Working through a minibinder for a receiver domain, one trial at a time

The target is a response regulator receiver domain-containing protein from Pseudobacteriovorax antillogorgiicola. Receiver domains are signalling modules best known from bacterial two-component systems, where phosphorylation of an aspartate switches them. The binder is a 64-residue minibinder. Both the structures and the binding effects described here were computed by a model, not measured, so whether any of these designs really binds is unknown.

Target sequence: MVMQVSYRGLLPLTMAVVRHEHKHDSCLEETNRSSINQTCDEEVFMKEVLVIDDDIDIMILICDILSTNNFVCQGLDSPQRALELGFDALSKFDLIFTDVKMPEVDGFEFIHHLRQMGVDAPVIAVTGLHDRGDSLLDRDDGRLRQKPNMIISKPFRFEDVLEAQHYL
Starting binder sequence: SREEALERILLRYLLRRRRKETGSDNPLETAAQVMRENGFVPNPNAPLSPEEAEFARRVVAEAQ

Modelled complex:
Amino acid sequence: MVMQVSYRGLLPLTMAVVRHEHKHDSCLEETNRSSINQTCDEEVFMKEVLVIDDDIDIMILICDILSTNNFVCQGLDSPQRALELGFDALSKFDLIFTDVKMPEVDGFEFIHHLRQMGVDAPVIAVTGLHDRGDSLLDRDDGRLRQKPNMIISKPFRFEDVLEAQHYL
Amino acid sequence: SREEALERILLRYLLRRRRKETGSDNPLETAAQVMRENGFVPNPNAPLSPEEAEFARRVVAEAQ
């Protein structure tokens, strides 16, 4: 079902609001027998996400979108700073978003380093329109790269970001 | 409402980007311009209504 356009006209700008299917928030639903106070464990059901993008406005946008859906976000503007967090910190994230084109270390190189550390979190790559990622993965420049679990192209819709939930 | 939250999210993003591009020192006027250009208001040639002006102020505060 197509959502109604706000009288403010926002939706015709390709930013679709997708709606009523958030019933998958039923992560609390199975507490049928083990119910400790139903109000108590929001942190147990909040998913942690790391967002890496050297464009801080895109990083904040992705974090804001995810926050509408029970994610707690940490944003970093550098894959090197993300790697410096170390295995223990990185292993706590349920999802990782990374831009592809970044100074010094690209997003696919970042994925390679994550996997070498033993970090298994699903990685969602965010690419520019002309950077589907295929040519960068094949580049013969001596850099080691690995494929993401999912690719989102810029410009993206809110629902493109929220589709990452399928990898949880 | 979720739709209003998503509208504010989009407007905050557009505002941050526009301020960087223009170097504007008037964030409220910049927000009004962004709202008019992106269909956040029904008549982009009219002054903002009191409600639209309050929405712009809220977005400016949230964008800082």
């Amino acid at each position: 079902m197509v959502m109604q356009v706000s009288y403010r006209g926002l939706l015709p700008l390709t930013m679709a609001v997708v709606r009523h299917e958030h019933k998958h928030d039923s992560c609390l639903e199975e507490t049928n027998r083990s119910s400790i106070n139903q109000t108590c464990d929001e942190e147990v059901f909040m998913k942690e996400v790391l967002v890496i993008d050297d464009d801080i406005d895109i990083m904040i946008l992705i974090c804001d979108i995810l926050s509408t859906n029970n994610f707690v976000c940490q944003g970093l503007d550098s894959p090197q700073r993300a790697l410096e967090l170390g295995f223990d910190a990185l292993s706590k994230f349920d999802l990782i978003f990374t831009d592809v084109k970044m100074p010094e270390v690209d997003g696919f190189e970042f994925i390679h380093h994550l996997r070498q550390m033993g970090v298994d979190a699903p990685v969602i790559a965010v690419t520019g329109l002309h950077d589907r990622g295929d040519s960068l993965l094949d580049r013969d420049d001596g850099r080691l790269r690995q494929k993401p679990n999912m690719i989102i192209s810029k410009p993206f819709r809110f629902e493109d970001v929220l589709e990452a939930q399928h990898y949880l | 409402s979720r739709e209003e939250a998503l509208e504010r999210i989009l407007l905050r993003y557009l505002l941050r980007r526009r301020r960087k591009e223009t170097g504007s020192d008037n964030p409220l006027e910049t927000a009004a311009q962004v709202m008019r250009e992106n269909g956040f208001v029904p008549n982009p040639n009219a002054p903002l209504s009191p409600e639209e002006a309050e929405f712009a102020r809220r977005v400016v505060a949230e964008a800082q």

The site on the target combines two helical stretches, one with D57, I58, I60, L61, D64, I65 and T68, the other with F158, E159 and L162, plus loop residues M3, V5, S6, L10 and D55. It is a greasy surface edged with acids. The starting binder met it mostly through helix 1. There L6 touched target V17 and F158, I9 touched D64 and I65, and Y13 covered D57, I58 and L61. Around them R12 paired with D64, R17 with D55 and D57, and K20 with D57. Each trial below changed the working design, meaning the best one so far.

1. The first trial made the replacements L6→V/F40→Q. Predicted binding was far weaker, and the working design stayed as it was. L6, on helix 1, had rested against target V17 and F158, while F40, in the loop after helix 2, had no lasting target contact. With both changed, the model no longer placed the binder dependably. Valine is smaller than leucine, so a thinner contact with F158 may have contributed, but the pair cannot be separated.

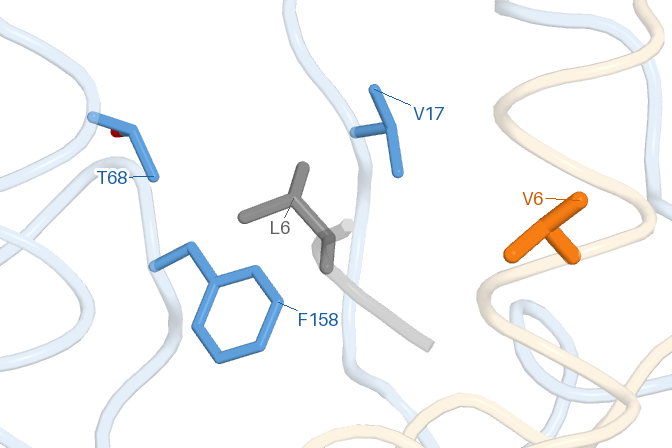
Close-up of L6→V, old side chain gray and new one orange, with target residues V17, T68 and F158 in blue. Dashes in these pictures mark polar contacts in a single prediction; the discussion ignores those that don't recur across predictions.

2. Next came E4→A/L6→R/Y13→F, all on helix 1. The trio was predicted to bind better than the starting design and became the working design. R6 kept the contact with target F158, gave up V17 and gained a salt bridge with E159. F13 held the same three target residues as the tyrosine had, D57, I58 and L61, and position 4 touched nothing before or after. The binder shifted slightly, and R2 lost its hydrogen bond to target N69. The new charge pairing at E159 is a plausible source of the gain, though the three replacements were never tested apart.

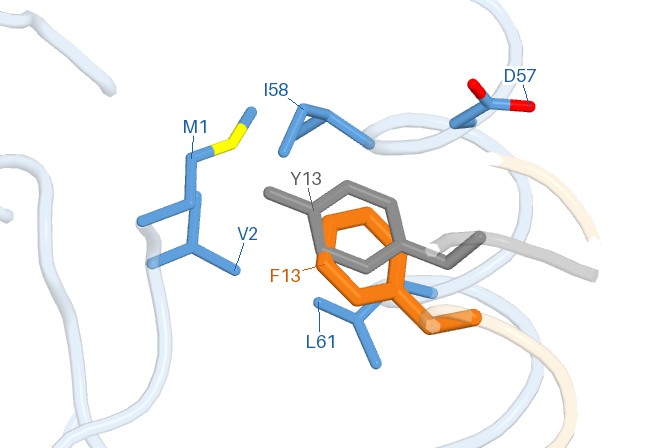
Close-up of Y13→F with target residues M1, V2, D57, I58 and L61.

3. With R6→E/E7→A, predicted binding was essentially unchanged, so the working design was kept. E6 still touched target F158 but lost the salt bridge with E159, as expected when an acid faces an acid. E7 had contacted target Y7, partly through a backbone hydrogen bond; A7 touched A16 instead, in a shifted pose. One replacement may have offset the other, but the contacts don't settle it.

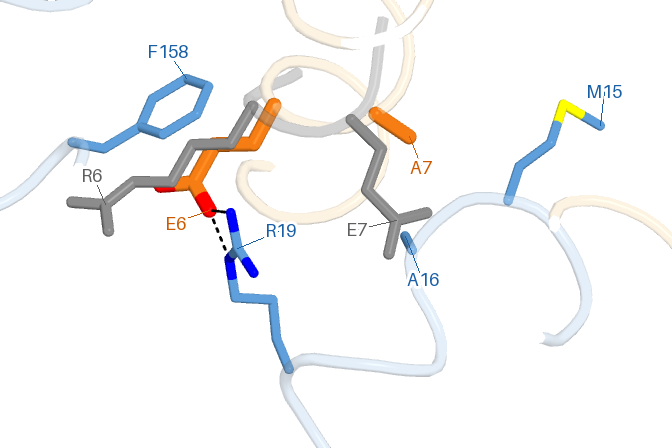
Close-up of R6→E and E7→A with target residues M15, A16, R19 and F158.

4. A5→Q/E7→A brought back the alanine at position 7 with a different partner, and R6 stayed in place. Predicted affinity increased, and both replacements were carried forward. A5 had made no lasting contact, whereas Q5 reached target T68. A7 gave up Y7 and settled against L10, and R16 lost a contact with I60 as the pose moved. Glutamine is longer than alanine and polar, which probably suits T68, but its share of the gain is not isolated.

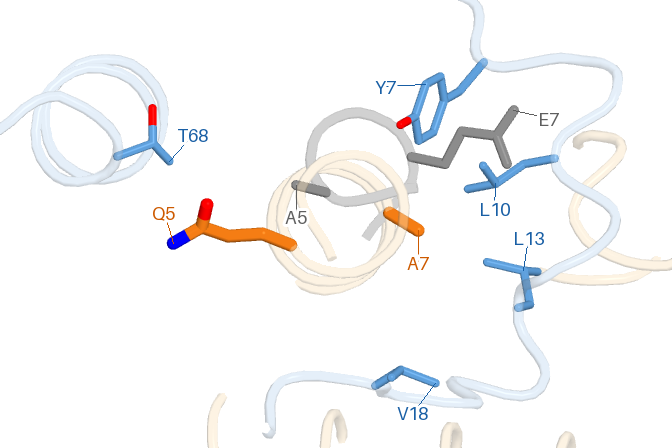
Close-up of E7→A and A5→Q with target residues Y7, L10, L13, V18 and T68.

5. Q5→R/R6→L was predicted to bind worse than the working design and was dropped. R5 still touched target T68. L6 kept F158 and added L13, but could not pair with E159. Several contacts appeared elsewhere, including R2 with N69 and F13 with V5, yet they did not make up the difference. The missing charge pair may have mattered, although trial 3 lost it too without a net change.

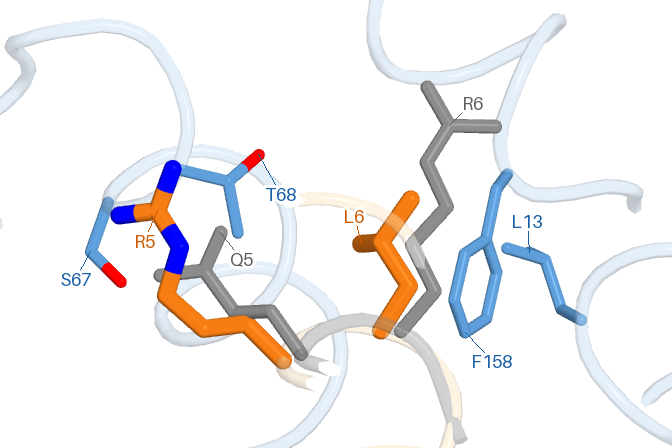
Close-up of R6→L and Q5→R with target residues L13, S67, T68 and F158.

6. Two helix 1 arginines were changed together in R6→Q/R17→Q. Predicted affinity decreased, and the working design stood. Q6 held on to target F158 but not the salt bridge with E159. R17 had been paired with both D55 and D57, and Q17 kept only a hydrogen bond to D57, in a different pose. Neutral glutamine cannot replace a positive charge beside acids, which probably explains part of the loss.

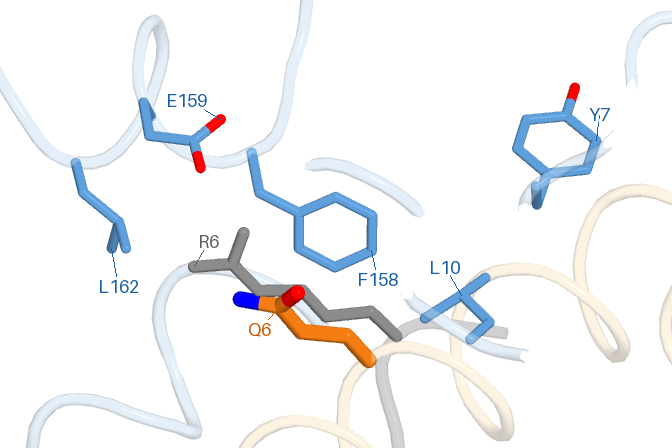
Close-up of R6→Q with target residues Y7, L10, F158, E159 and L162.

7. L10→V/F13→M replaced two greasy helix 1 residues with other greasy ones. Predicted binding was much reduced, and neither was kept. L10 had rested on target V5 and Y7, and F13 on M3, D57, I58 and L61; the variant gave no trustworthy placement. Valine is smaller than leucine and methionine lacks an aromatic ring, so either may have filled its spot less well.

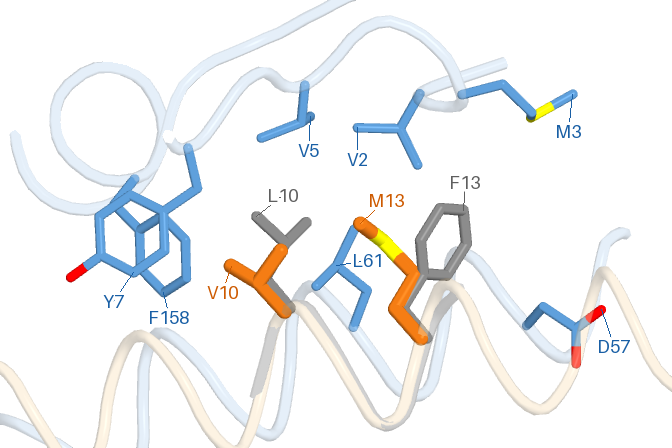
Close-up of F13→M and L10→V with target residues V2, M3, V5, Y7, D57, L61 and F158.

8. For E3→Q/R16→I, predicted binding was far weaker, so the working design carried on unaltered. E3 sat near the start of helix 1 without a lasting contact. R16, farther along, only grazed target D57, I60 and D64. The model lost its confident placement. Isoleucine removes a positive charge near two aspartates, a possible reason despite the light contact.

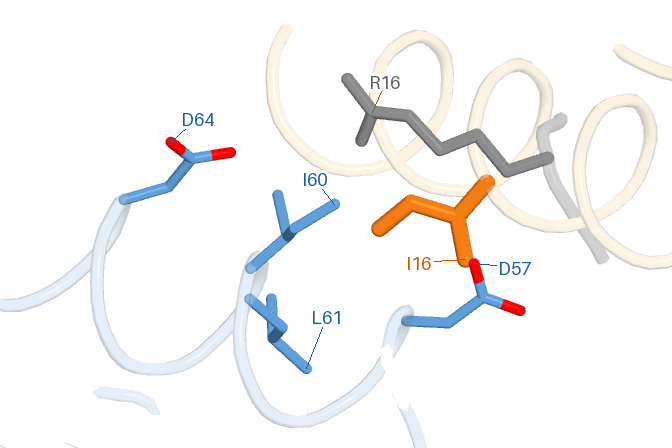
Close-up of R16→I with target residues D57, I60, L61 and D64.

9. E3→R/G39→L paired a helix 1 position with one in the loop after helix 2. It was predicted to bind worse and was not adopted. R3 came no closer than a faint touch on target T14, and L39 traded slight contacts with Y7, R8 and L10 for one with P12. The pose shifted too. These contacts are too weak to explain the drop.

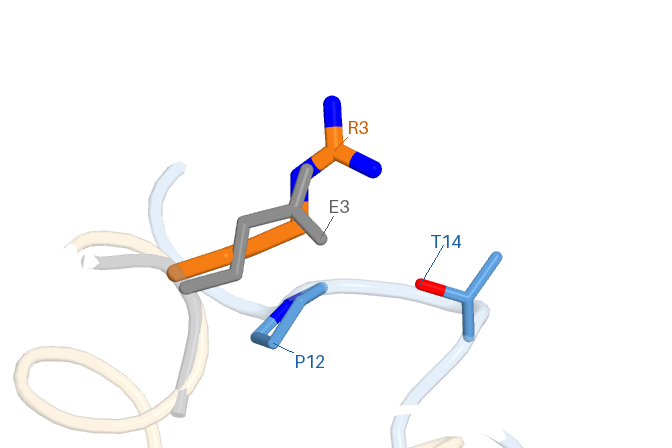
Close-up of E3→R with target residues P12 and T14.

10. R16→Q/M35→D returned to position 16 and added one on helix 2. Predicted affinity decreased sharply, and the working design remained. M35 had no lasting target contact, and R16 had its light touch on D57, I60 and D64. No reliable pose emerged. As with isoleucine, glutamine takes away the positive charge near the aspartates, but putting an acid at position 35 could equally be to blame.

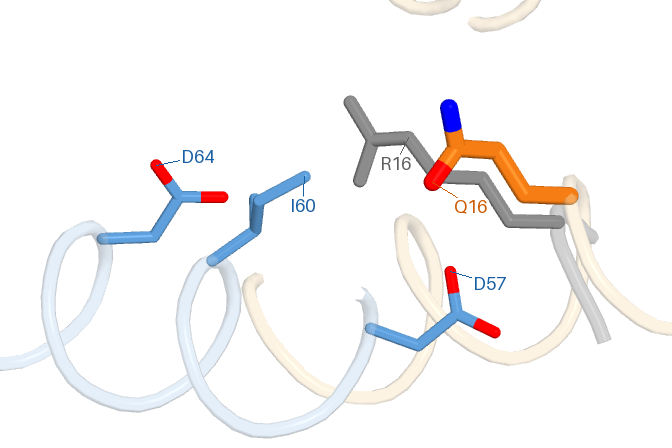
Close-up of R16→Q with target residues D57, I60 and D64.

11. Three helix 1 positions changed in E3→L/I9→F/F13→L. Predicted binding was far weaker, and all three were discarded. I9 had sat against target D64, I65 and F158, F13 against M3, D57, I58 and L61, and E3 against nothing lasting. The model could not place the result with confidence. Phenylalanine is bulkier than isoleucine, and leucine has no ring, so a poorer fit at either position is possible.

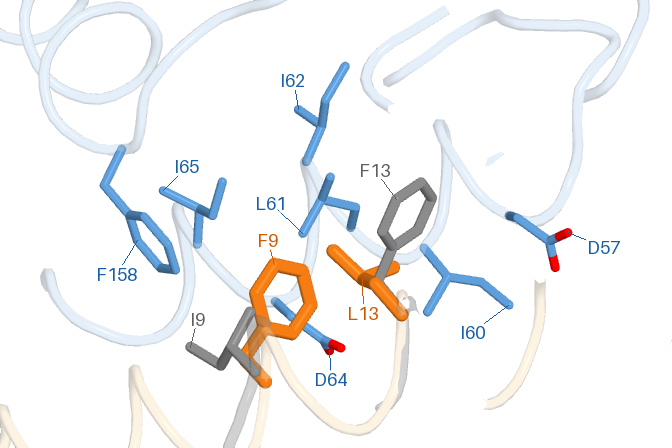
Close-up of F13→L and I9→F with target residues D57, I60, L61, I62, D64, I65 and F158.

12. E3→S/R6→K/R12→N also stayed within helix 1. The variant was predicted to bind worse, leaving the working design in place. K6 preserved both the F158 contact and the E159 salt bridge, and position 3 was idle before and after. R12 had been paired with target D64, and N12 touched nothing, while R16 gained I60 in a shifted pose. The lost charge pair at D64 is the likeliest reason, since asparagine is shorter and neutral.

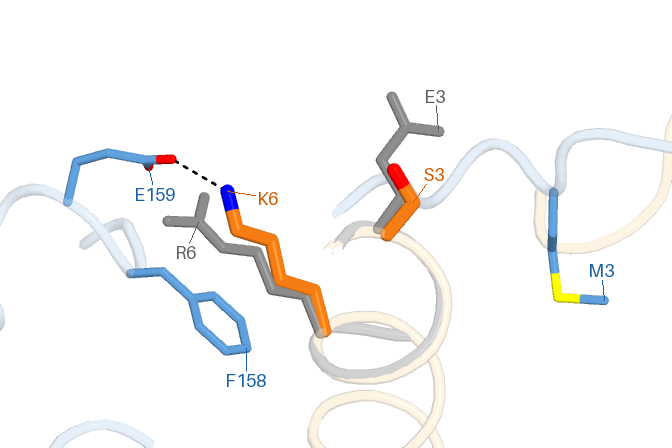
Close-up of R6→K and E3→S with target residues M3, F158 and E159.

13. With R12→Q/F40→L, predicted binding was greatly reduced, and the working design was retained. R12 was again the partner of target D64, and F40 by now rested on L13. The complex lost its dependable placement. Glutamine is longer than asparagine but equally uncharged, which fits a need for charge at position 12; losing the ring at position 40 may also have hurt.

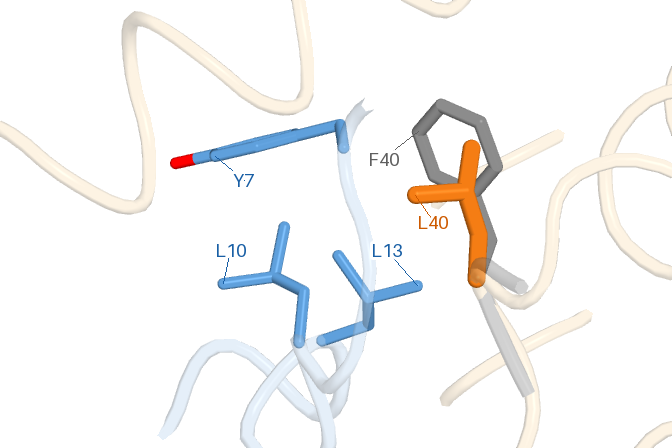
Close-up of F40→L with target residues Y7, L10 and L13.

14. S1→F/F13→R was predicted to bind far worse, and neither replacement was kept. S1, at the binder's loose start, had no lasting contact, while F13 covered target M3, D57, I58 and L61. No confident placement came back. Arginine might be expected to like D57, but its charge suits the greasy neighbors I58 and L61 poorly, which may be why it failed here.

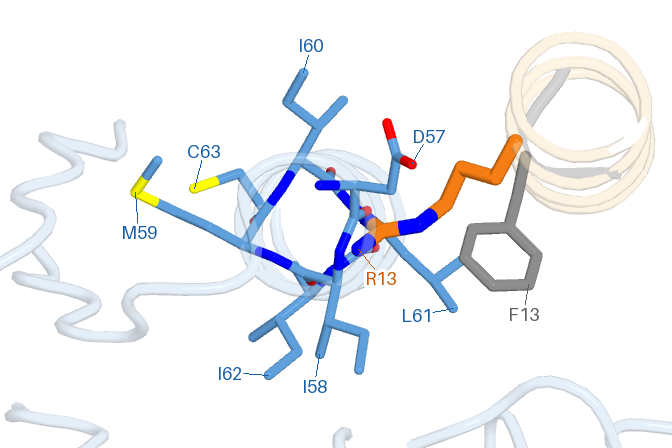
Close-up of F13→R with target residues D57, I58, M59, I60, L61, I62 and C63.

15. In R6→F/F13→V, an aromatic arrived at one helix 1 position and left another. Predicted affinity fell steeply, and the working design held. R6 had combined contact with target F158 and a salt bridge with E159, and F13 had its usual four partners. The model gave no secure pose. Phenylalanine cannot pair with E159, and valine is much smaller than phenylalanine, so both changes are suspects.

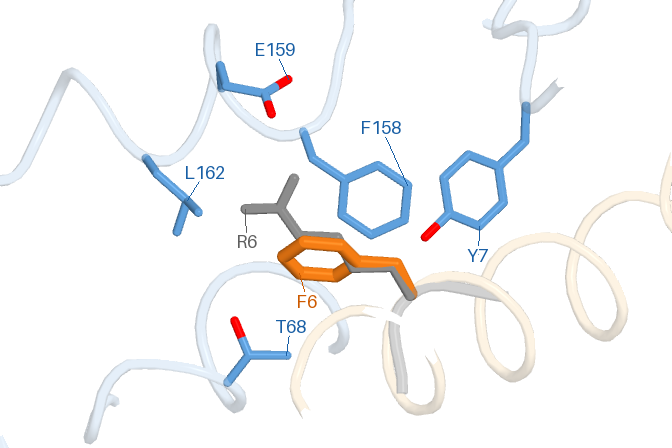
Close-up of R6→F with target residues Y7, T68, F158, E159 and L162.

16. P42→A/F55→M moved away from helix 1, to a loop and to helix 3. Predicted binding was improved, and the pair entered the working design. P42 had touched target L11 and F55 had touched L13; A42 and M55 touched nothing lasting. The pose shifted, and the binder's L10 gained contact with the target's own L10. On paper more contact was lost than won, so the listed contacts do not explain the gain.

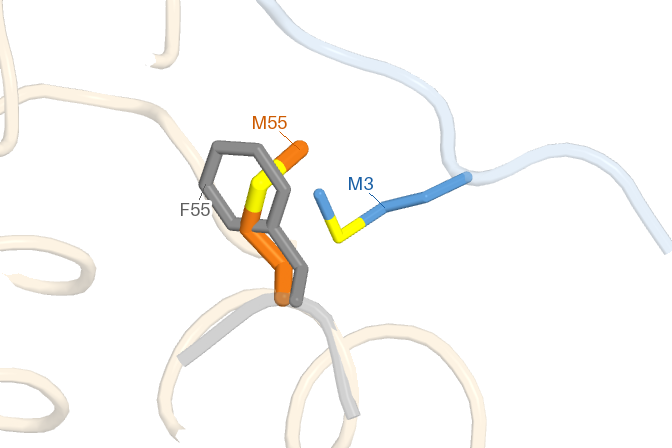
Close-up of F55→M with target residue M3.

17. R6→K/F13→W left the binder with predicted binding far weaker than before, and it was rejected. Lysine had kept both of R6's contacts in trial 12, whereas F13, now on target D57, I58 and L61, had not been tried as tryptophan. The confident pose disappeared. Tryptophan is aromatic but larger, so size may matter at position 13 as well as the ring.

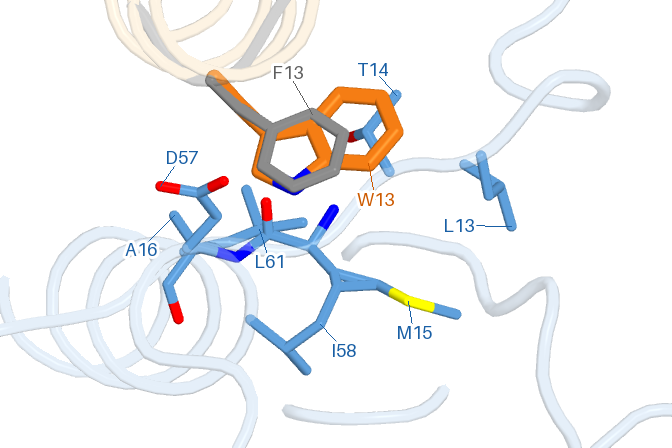
Close-up of F13→W with target residues L13, T14, M15, A16, D57, I58 and L61.

18. The last trial was R16→E/R17→Q/M55→L. Predicted binding was much reduced, so the working design stood. R17 had its salt bridges with target D55 and D57, R16 its light touch on D57, I60 and D64, and M55 no lasting contact. The variant had no reliable placement. An acid at position 16 would be repelled by nearby aspartates, and Q17 again gives up a charge, so the two may have added up.

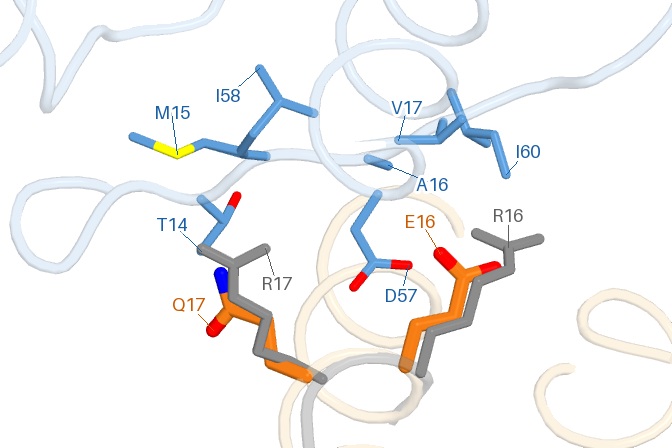
Close-up of R17→Q and R16→E with target residues T14, M15, A16, V17, D57, I58 and I60.

The best design overall was therefore the one from trial 16, carrying E4→A, A5→Q, L6→R, E7→A, Y13→F, P42→A and F55→M. It is predicted to bind far better than the starting design.

Final binder sequence: SREAQRARILLRFLLRRRRKETGSDNPLETAAQVMRENGFVANPNAPLSPEEAEMARRVVAEAQ

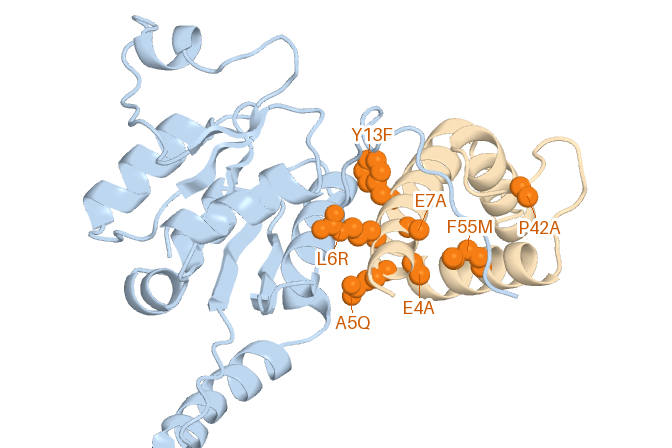
The whole final complex, target pale blue and binder pale orange, with the side chains that differ from the start as orange spheres.

What this target wants, as far as the predictions favor anything, is one helix with a greasy face and a basic border. Position 13 sits on D57, I58 and L61, and the predictions favor phenylalanine there: methionine, leucine, valine, arginine and tryptophan all came out far worse, though always alongside other replacements. I9 and L10 fill the greasy stretch beside it, and the single alternative tried at each, phenylalanine and valine, sat in a variant that did far worse.

Around that core, positive charge looks valuable. R12 faces D64 and R17 faces D55 and D57, and every variant that neutralized either was predicted to bind worse. K20 also pairs with D57, but was never varied. R16 touches the target only lightly, yet all three variants without its charge fared far worse, so it is best left alone. At position 6, a long basic residue can serve both F158 and E159, although the glutamate variant's unchanged result shows that this salt bridge is not clearly decisive. A polar glutamine at position 5 can reach T68.

The things to avoid are acids or neutral residues where arginine meets aspartate, and changes of size or polarity at position 13. F40 is also worth keeping, with more doubt, since both of its replacements came with other changes. As no replacement was ever tested alone, these are leanings, not rules.